# Mutating a nanobody against a 2-hydroxyacid dehydrogenase domain

A tyrosine on a loop marks this site, beside strands rich in alanine and valine and a helix carrying isoleucines and leucine. The target was a D-isomer specific 2-hydroxyacid dehydrogenase catalytic domain-containing protein from candidate phyla bacteria, and the binder was a 112-residue nanobody. All structures and binding effects here were computed, not measured.

Target: MARYKVIVSDYDYADLEIEREILQRIGAELIPTQCKTEEEVIRVAEDADAILNQYAPISREVIASLKGCKAIGRYGIGVDTIDVKAATERGIAVVNVPSYCKDEVSDHTLIR

Starting nanobody: EVQLVESGGGLVQAGGSLRLSCVASGITHDLIFMAWYRQPPGNERDWVATIFLDGTDYADSVKGRFTVSRDNAKNTLYLQMNSLEPEDTATYYCWDFISQIWGQGTLVTVSS

Modelled complex:
């Protein structure tokens, strides 16, 4: 059984296999989800040891609900989805991580 | 058994630089979830920096002056400390979130 749980709150990538491989080597389980709201994030991430986040709101209310989270990794540049002040108050590091997957889920506009 | 051994501390004049090393032995996993802490004389242990995956975060007091990095081939975590101030005087410890172990610490003294 994995010792550590990493929840992906949401992602716009074809897969998360590189993240899974990296985390598996340290005994962490990657649990992908596709949350859109604060309530959805709270539901899946309450017991997470870390969160990977792209767009879903990681608000003060979400952060207050986390029981043992130590880090939130935000895909891309910036931290605008995350209440950094709230995270700091709870001893949670907020880091930017690169996209590991080369492919994103395509926009349907030009795909035939 | 996992063991963390810090080195590189010493006496340095204000404005100077030091690079601390934390060598992990007995670790079979990559150093992707690690932190630096420091304990000033007579004070509590304070968070300095965290590395998670390829992202980093820093305490406000060291942001812009300190840089955490790692070399997985050498099982070593680094802390580059620039523009040192007397307030940076402390024993510096590395922490592995996965193994939940501390190193022994390395003393940094910054003289004015």
């Amino acid at each position: 059984m994995a010792r550590y749980k990493v929840i992906v709150s949401d992602y716009d990538y074809a897969d998360l296999e590189i993240e899974r491989e990296i985390l598996q080597r340290i005994g962490a389980e990657l649990i992908p989800t596709q949350c859109k709201t604060e309530e959805e994030v709270i539901r899946v991430a309450e017991d997470a040891d870390a969160i990977l986040n792209q767009y879903a709101p990681i608000s003060r209310e979400v952060i207050a609900s986390l029981k043992g989270c130590k880090a939130i990794g935000r895909y891309g540049i910036g931290v605008d989805t995350i209440d950094v002040k709230a995270a700091t108050e709870r001893g949670i590091a907020v880091v930017n991580v690169p996209s590991y997957c080369k492919d994103e889920v395509s926009d349907h506009t030009l795909i035939r | 058994e996992v063991q963390l051994v810090e080195s590189g501390g010493g006496l340095v004049q204000a404005g100077g630089s030091l690079r601390l090393s934390c060598v992990a032995s007995g670790i079979t996993h990559d150093l992707i979830f690690m932190a630096w802490y420091r304990q000033p004389p007579g004070n509590e242990r304070d968070w300095v920096a965290t590395i998670f995956l390829d992202g980093t975060d820093y305490a406000d007091s060291v942001k812009g002056r300190f840089t955490v990095s790692r070399d997985n081939a050498k099982n070593t975590l680094y802390l580059q400390m620039n523009s040192l101030e007397p307030e940076d005087t402390a024993t510096y410890y590395c922490w592995d979130f996965i193994s939940q172990i501390w190193g022994q610490g390395t003393l940094v003294t910054v003289s004015s």

Numbering is sequential along each chain, not an antibody scheme, and all mutations were in the nanobody.

## Round 1: p.Phe33Asn

Phe33, in CDR1, packed against target Lys70 and Ala71. The mutant complex was predicted to be far weaker than the starting one. No reliable pose emerged; a small amide probably suited this nonpolar contact poorly.

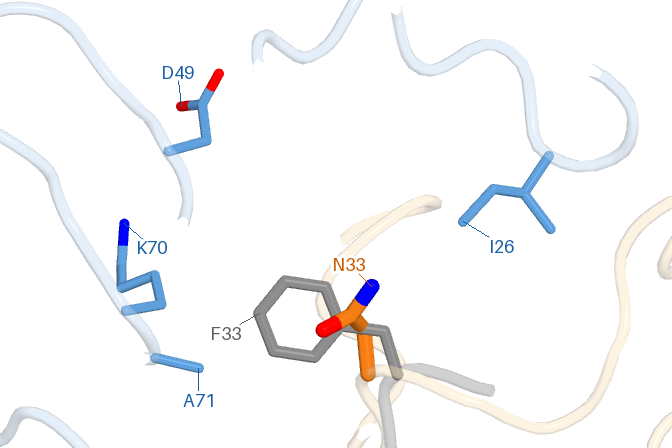
The p.Phe33Asn variant overlaid on the earlier pose near target Lys70 and Ala71, with the old side chain gray, the new orange and target residues blue. Each close-up shows one of several predicted models, with close polar atoms joined by dashes; the text follows the consensus of the predictions, so the two can differ.

## Round 2: p.Thr50Asp/p.Phe97Tyr

Thr50 (CDR2) rested on target Ala93, while Phe97 (CDR3) touched Lys70 and hydrogen-bonded through its backbone to Tyr4. After both mutations, the modelled grip was much looser than the starting design's. The pose was uncertain, and either mutation could have been responsible.

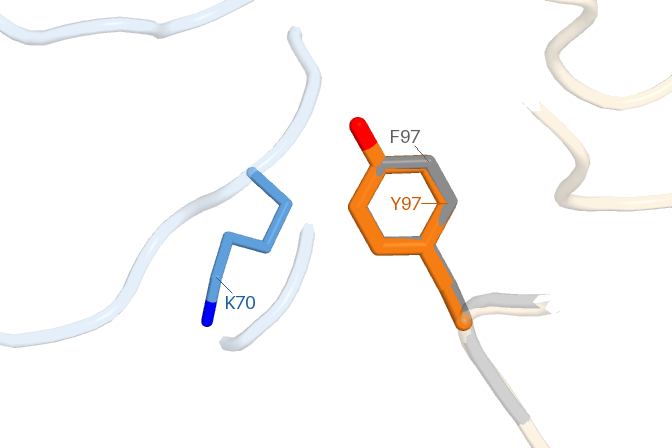
The p.Phe97Tyr mutation overlaid on the earlier pose beside target Lys70.

## Round 3: p.Phe52Trp

Phe52, in CDR2, sat among target Ala50, Leu52, Ala71 and Val95. Carrying tryptophan, the nanobody was expected to be a much weaker binder. It found no convincing placement, perhaps because the indole was too bulky.

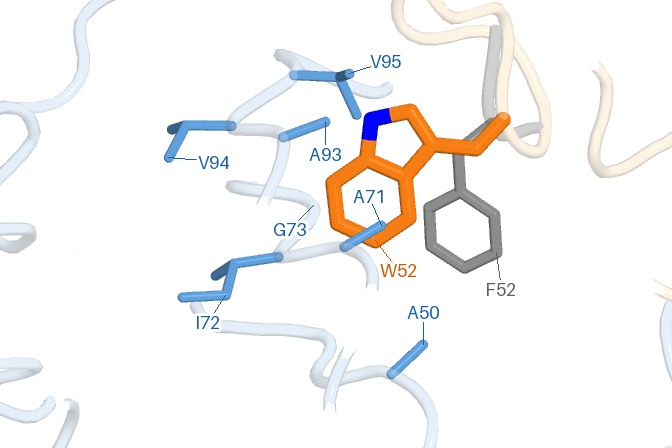
The p.Phe52Trp variant overlaid on the earlier pose near target Ala71, Gly73 and Val95.

## Round 4: p.Phe52Tyr

This added a hydroxyl to the same ring, next to target Ala71 and Val95. It seemed to hurt predicted binding badly. With no trustworthy pose, I could only infer that the hydroxyl lacked room or a polar partner.

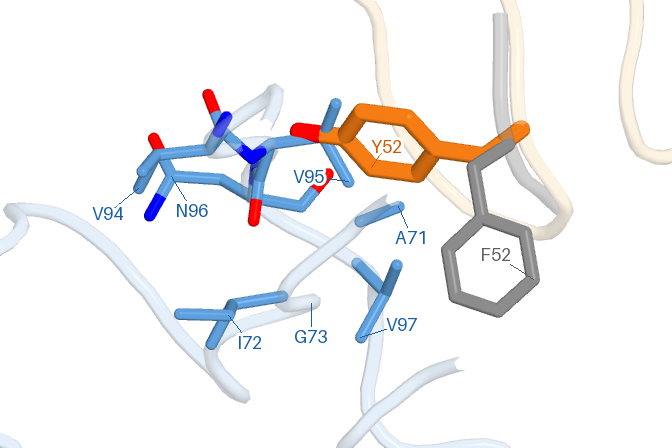
The p.Phe52Tyr variant overlaid on the earlier pose near target Gly73 and Val95.

## Round 5: p.Leu53Met

Leu53, in CDR2, contacted target Leu52 and Val97. The mutant complex was predicted to be tighter than the starting one and became the best design so far. Met53 gave up Val97, kept Leu52 and reached Glu19, Ile22, Leu23 and Tyr100. Its longer, flexible chain apparently bridged the target's helix and loop.

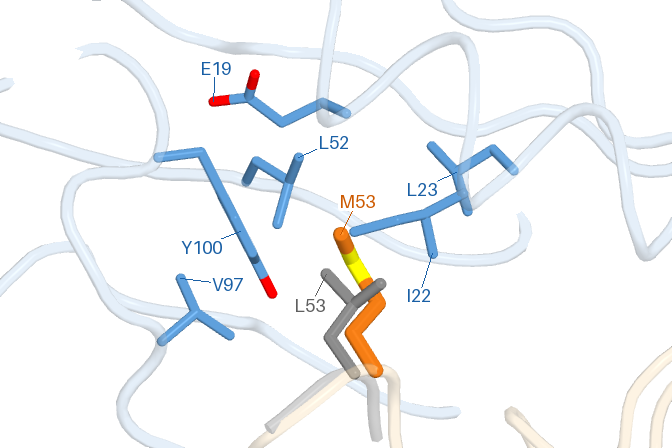
The p.Leu53Met mutation among target Ile22, Leu23, Leu52 and Tyr100.

## Round 6: p.Thr56Val/p.Asp57Asn

In CDR2, Thr56 grazed target Val94 and Val95, while Asp57 packed on Val94 and hydrogen-bonded to its backbone. After these mutations, the modelled hold was tighter than that of the best design so far, and both were kept.

Val56 remained peripheral. Asn57 retained the Val94 bond, packed on Val95 and added hydrogen bonds to Asn96, including its backbone. An amide both donates and accepts, which plausibly suited this strand, though this round could not separate the mutations. Nearby, nanobody Phe52 traded target Ala50 for Gly73, and Thr50 moved from Ala93 to Val95.

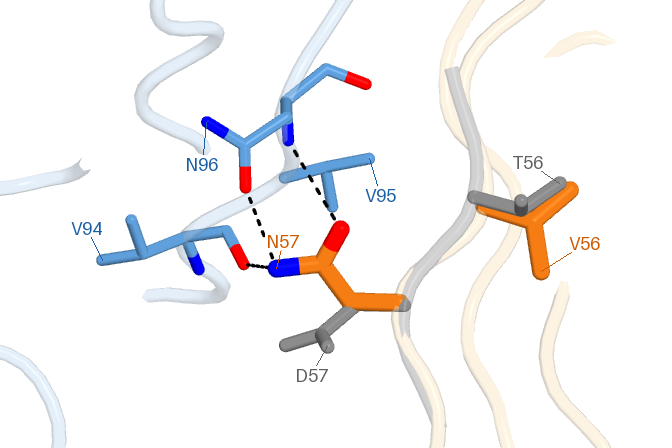
The p.Thr56Val/p.Asp57Asn mutations along target Val94 to Asn96, with the old binder overlaid on the new pose.

## Round 7: p.Phe33Leu

Phe33 now touched target Lys70, Ala71 and Ala93. Carrying leucine, the nanobody was expected to be a far stronger binder and became the best design so far.

Leu33 kept Lys70 and Ala71. Elsewhere, nanobody Thr28 gained a hydrogen bond to target Arg3, Phe97 reached Ala93, and Asp30 shifted its packing from Arg25 to Ile26, which Ile98 left. A smaller but still hydrophobic side chain may have let the loops settle better.

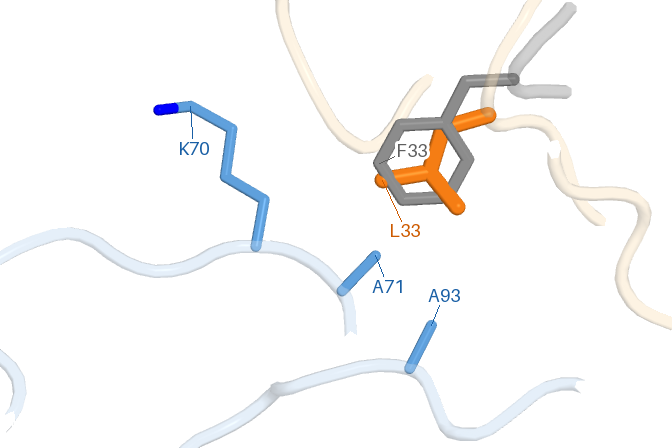
The p.Phe33Leu mutation beside target Lys70, Ala71 and Ala93.

## Round 8: p.Asp54Gln

Asp54, in CDR2, packed on target Pro98 and Tyr100, hydrogen-bonding to the latter through side chain and backbone. The mutation seemed to hurt predicted binding and was dropped. Gln54 added contact with Ile22 but lost both bonds, and Thr28 let go of target Arg3. The shorter carboxylate probably matched Tyr100 better.

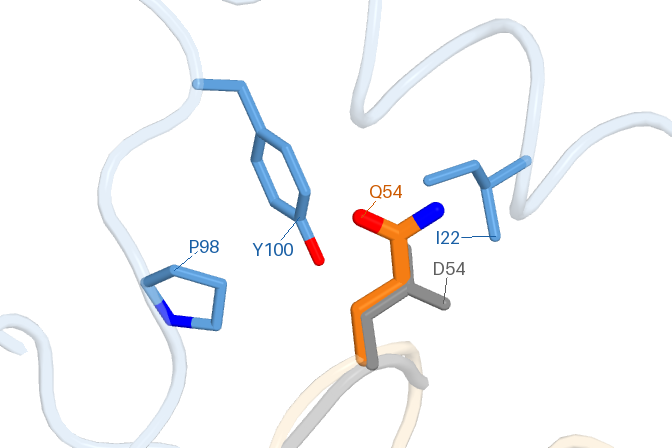
The p.Asp54Gln mutation near target Ile22, Pro98 and Tyr100.

## Round 9: p.Phe52Trp/p.Asp54Asn

Phe52 lay against target Ala71, Gly73 and Val95, and Asp54 held Tyr100. The mutant complex was predicted to be far weaker than with the best design so far. Trp52 touched Ala50, Val95 and Val97, while Asn54 only brushed the target loop. Tryptophan's earlier result made it a suspect, but the lost Asp54 bonds may also have mattered.

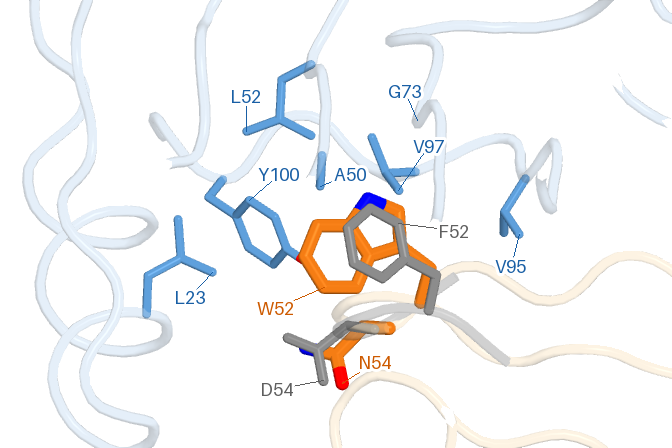
The p.Phe52Trp/p.Asp54Asn mutations near target Ala50, Val95, Val97 and Tyr100.

## Round 10: p.His29Tyr/p.Asn57Asp

His29, in CDR1, leaned on target Ile26, and Asn57 bonded to Val94 and Asn96. After both mutations, the modelled grip was much looser. No dependable pose was available to apportion the loss.

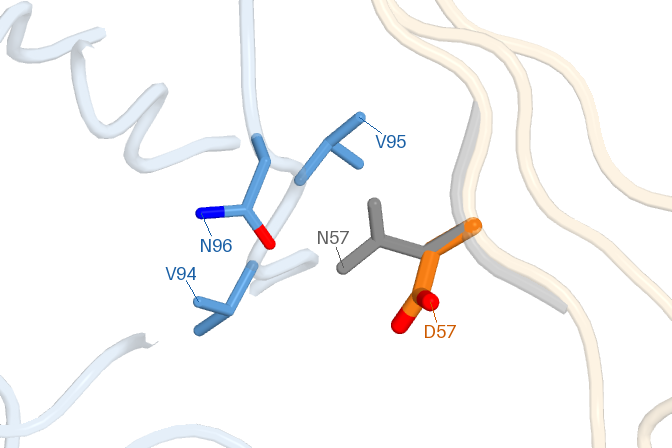
The p.Asn57Asp mutation overlaid on the earlier pose along target Val94 to Asn96.

## Round 11: p.Ile98Trp

Ile98, in CDR3, packed on target Tyr4. Carrying tryptophan, the nanobody was expected to bind more weakly than the best design so far. Trp98 added Ile26, Asp49 and Lys70, but nanobody Thr28 lost target Arg3 and Asp30 lost Ile26. The extra bulk may have nudged CDR1 aside.

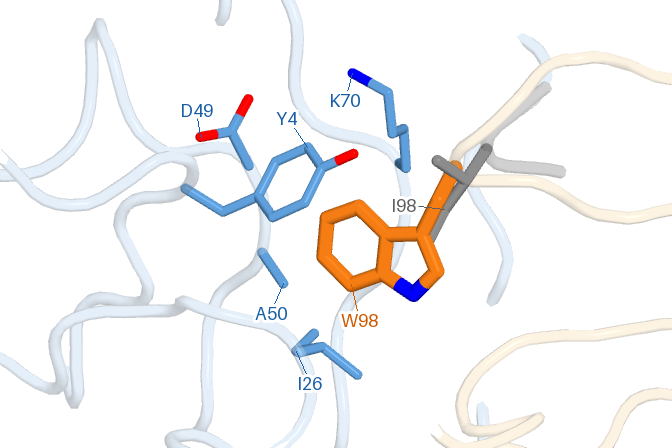
The p.Ile98Trp mutation among target Tyr4, Ile26, Asp49 and Lys70.

## Round 12: p.Phe52Val

This replaced the ring lying on target Ala71, Gly73 and Val95. It seemed to hurt predicted binding severely. The pose was unresolved; valine was presumably too short to fill the space.

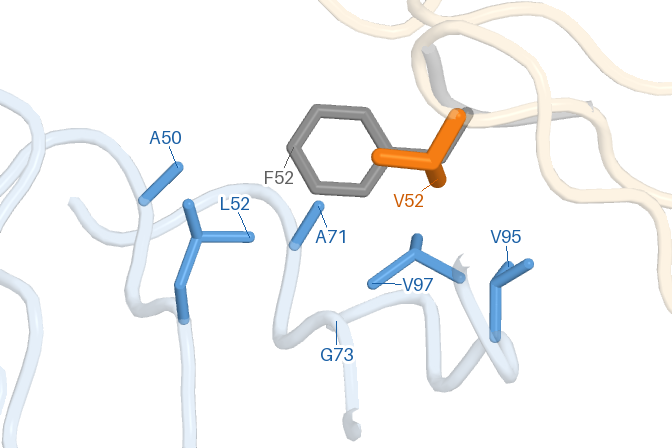
The p.Phe52Val mutation near target Ala71, Gly73 and Val95.

## Round 13: p.Asn57Asp

Here only the amide bonded to target Val94 and Asn96 changed. The complex was predicted to be far weaker than with the best design so far. Asp57 kept packing contacts, but of the hydrogen bonds only that to the Asn96 backbone survived, plausibly because a carboxylate cannot donate. This pointed to Asn57 as important in round 6.

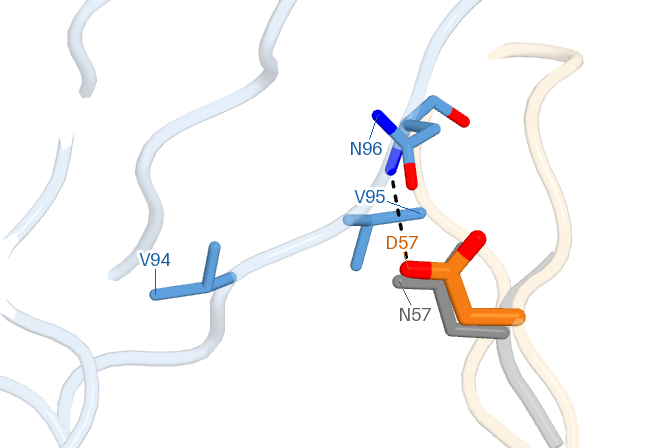
The p.Asn57Asp mutation along target Val94 to Asn96.

## Round 14: p.Phe52Leu/p.Asp54Phe

Phe52 covered target Ala71, Gly73 and Val95, while Asp54 bonded to Tyr100. After these mutations, the modelled hold was much looser. Leu52 of the nanobody reached only target Val95 and Val97, and Phe54 touched Glu19, Ile22 and Pro98. Both Phe54 and Met53 were off Tyr100, so either mutation could have contributed.

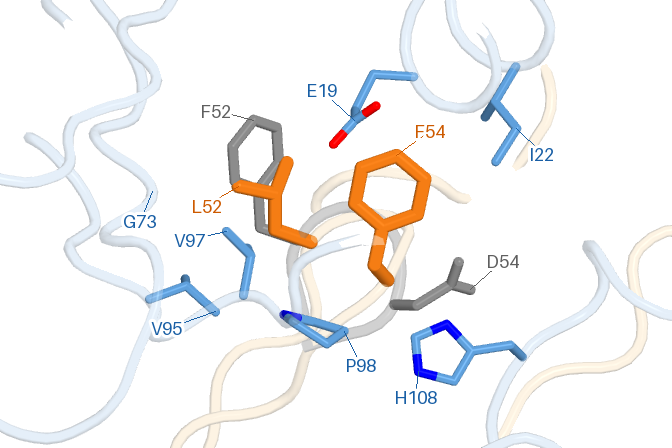
The p.Phe52Leu/p.Asp54Phe mutations near target Ile22, Val95, Val97 and Pro98.

## Round 15: p.Leu33Phe/p.Gly55Lys

Leu33 contacted target Lys70 and Ala71, and Gly55 (CDR2) skimmed Val95 through Pro98. Carrying both mutations, the nanobody was expected to be a far weaker binder. No credible pose resulted. Undoing round 7 was probably costly, leaving the lysine's own effect unknown.

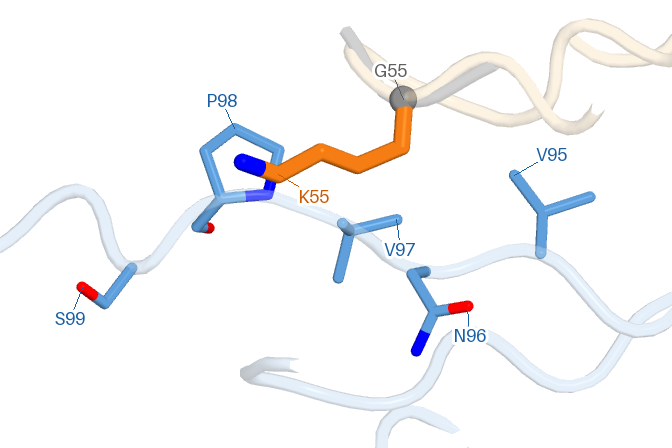
The p.Gly55Lys mutation overlaid on the earlier pose beside target Val95 to Ser99.

## Round 16: p.Leu33Trp

This enlarged the side chain facing target Lys70 and Ala71. It seemed to hurt predicted binding greatly. Trp33 added target Asp49 and Ala50, but the contacts Thr28, Asp30 and Phe97 had gained in round 7 vanished, suggesting that bulk here unseated the loops.

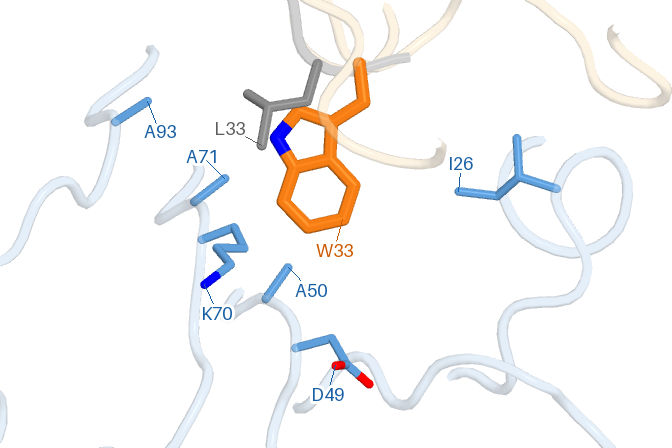
The p.Leu33Trp mutation among target Asp49, Ala50, Lys70 and Ala71.

## Round 17: p.Asn57Leu

Asn57 bonded to target Val94 and Asn96 and packed on Val95. The leucine complex was predicted to be far weaker. Only the Val95 contact remained, so similar size apparently could not replace hydrogen bonding.

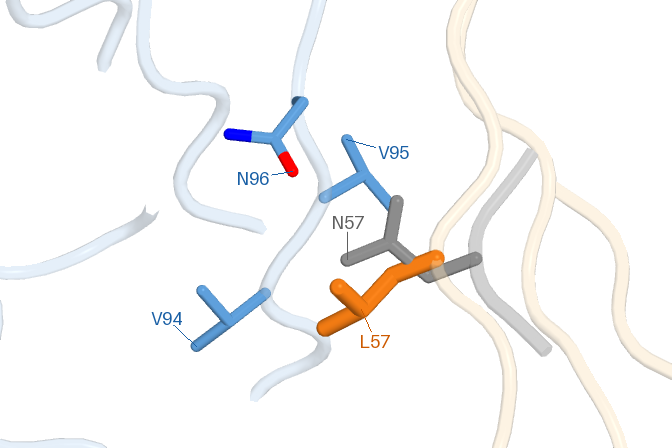
The p.Asn57Leu mutation along target Val94 to Asn96.

## Round 18: p.Asn57Glu

This swapped the same amide, facing target Val94 to Asn96, for a longer acid. Afterwards, the modelled grip was much looser than that of the best design so far. The pose shifted and Glu57 scarcely met the strand, probably being too long and unable to donate.

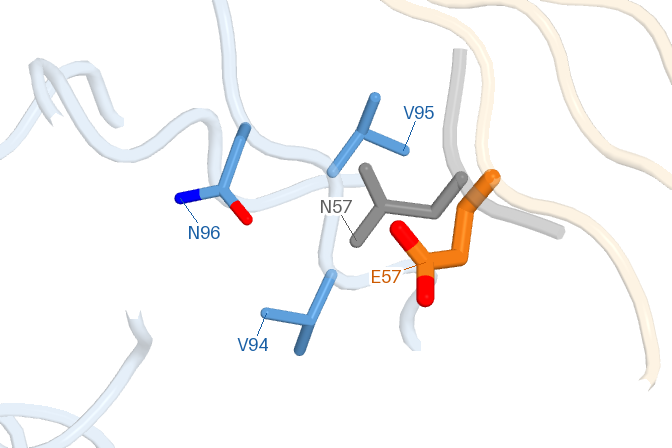
The p.Asn57Glu mutation along target Val94 to Asn96.

## The resulting design

The best design overall came from round 7 and carried p.Phe33Leu/p.Leu53Met/p.Thr56Val/p.Asp57Asn. It was predicted to bind far better than the start, with a confidently modelled interface.

Final nanobody: EVQLVESGGGLVQAGGSLRLSCVASGITHDLILMAWYRQPPGNERDWVATIFMDGVNYADSVKGRFTVSRDNAKNTLYLQMNSLEPEDTATYYCWDFISQIWGQGTLVTVSS

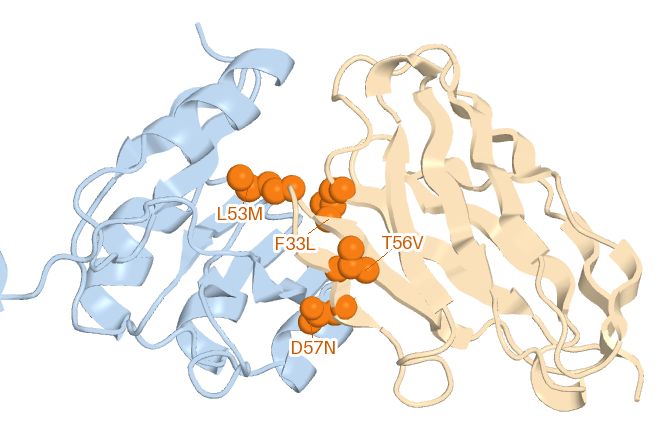
The final complex, with the target pale blue, the binder pale orange and the mutated side chains as orange spheres.

## What this target wants

The predictions favored an interface centered on CDR2: phenylalanine at 52 over target Ala71, Gly73 and Val95, methionine at 53 reaching the helix, aspartate at 54 bonding to Tyr100, and asparagine at 57 pairing with Val94 and Asn96. On the flanks, they favored mid-sized hydrophobic side chains, leucine at 33 against target Lys70 and Ala71 and isoleucine at 98 against Tyr4. Val56 was never tested alone.

They disfavored aromatics or asparagine at 33, resizing or hydroxylating the ring at 52, glutamine at 54, acids or leucine at 57, and tryptophan at 98. Extra contacts tended not to pay when existing hydrogen bonds were lost.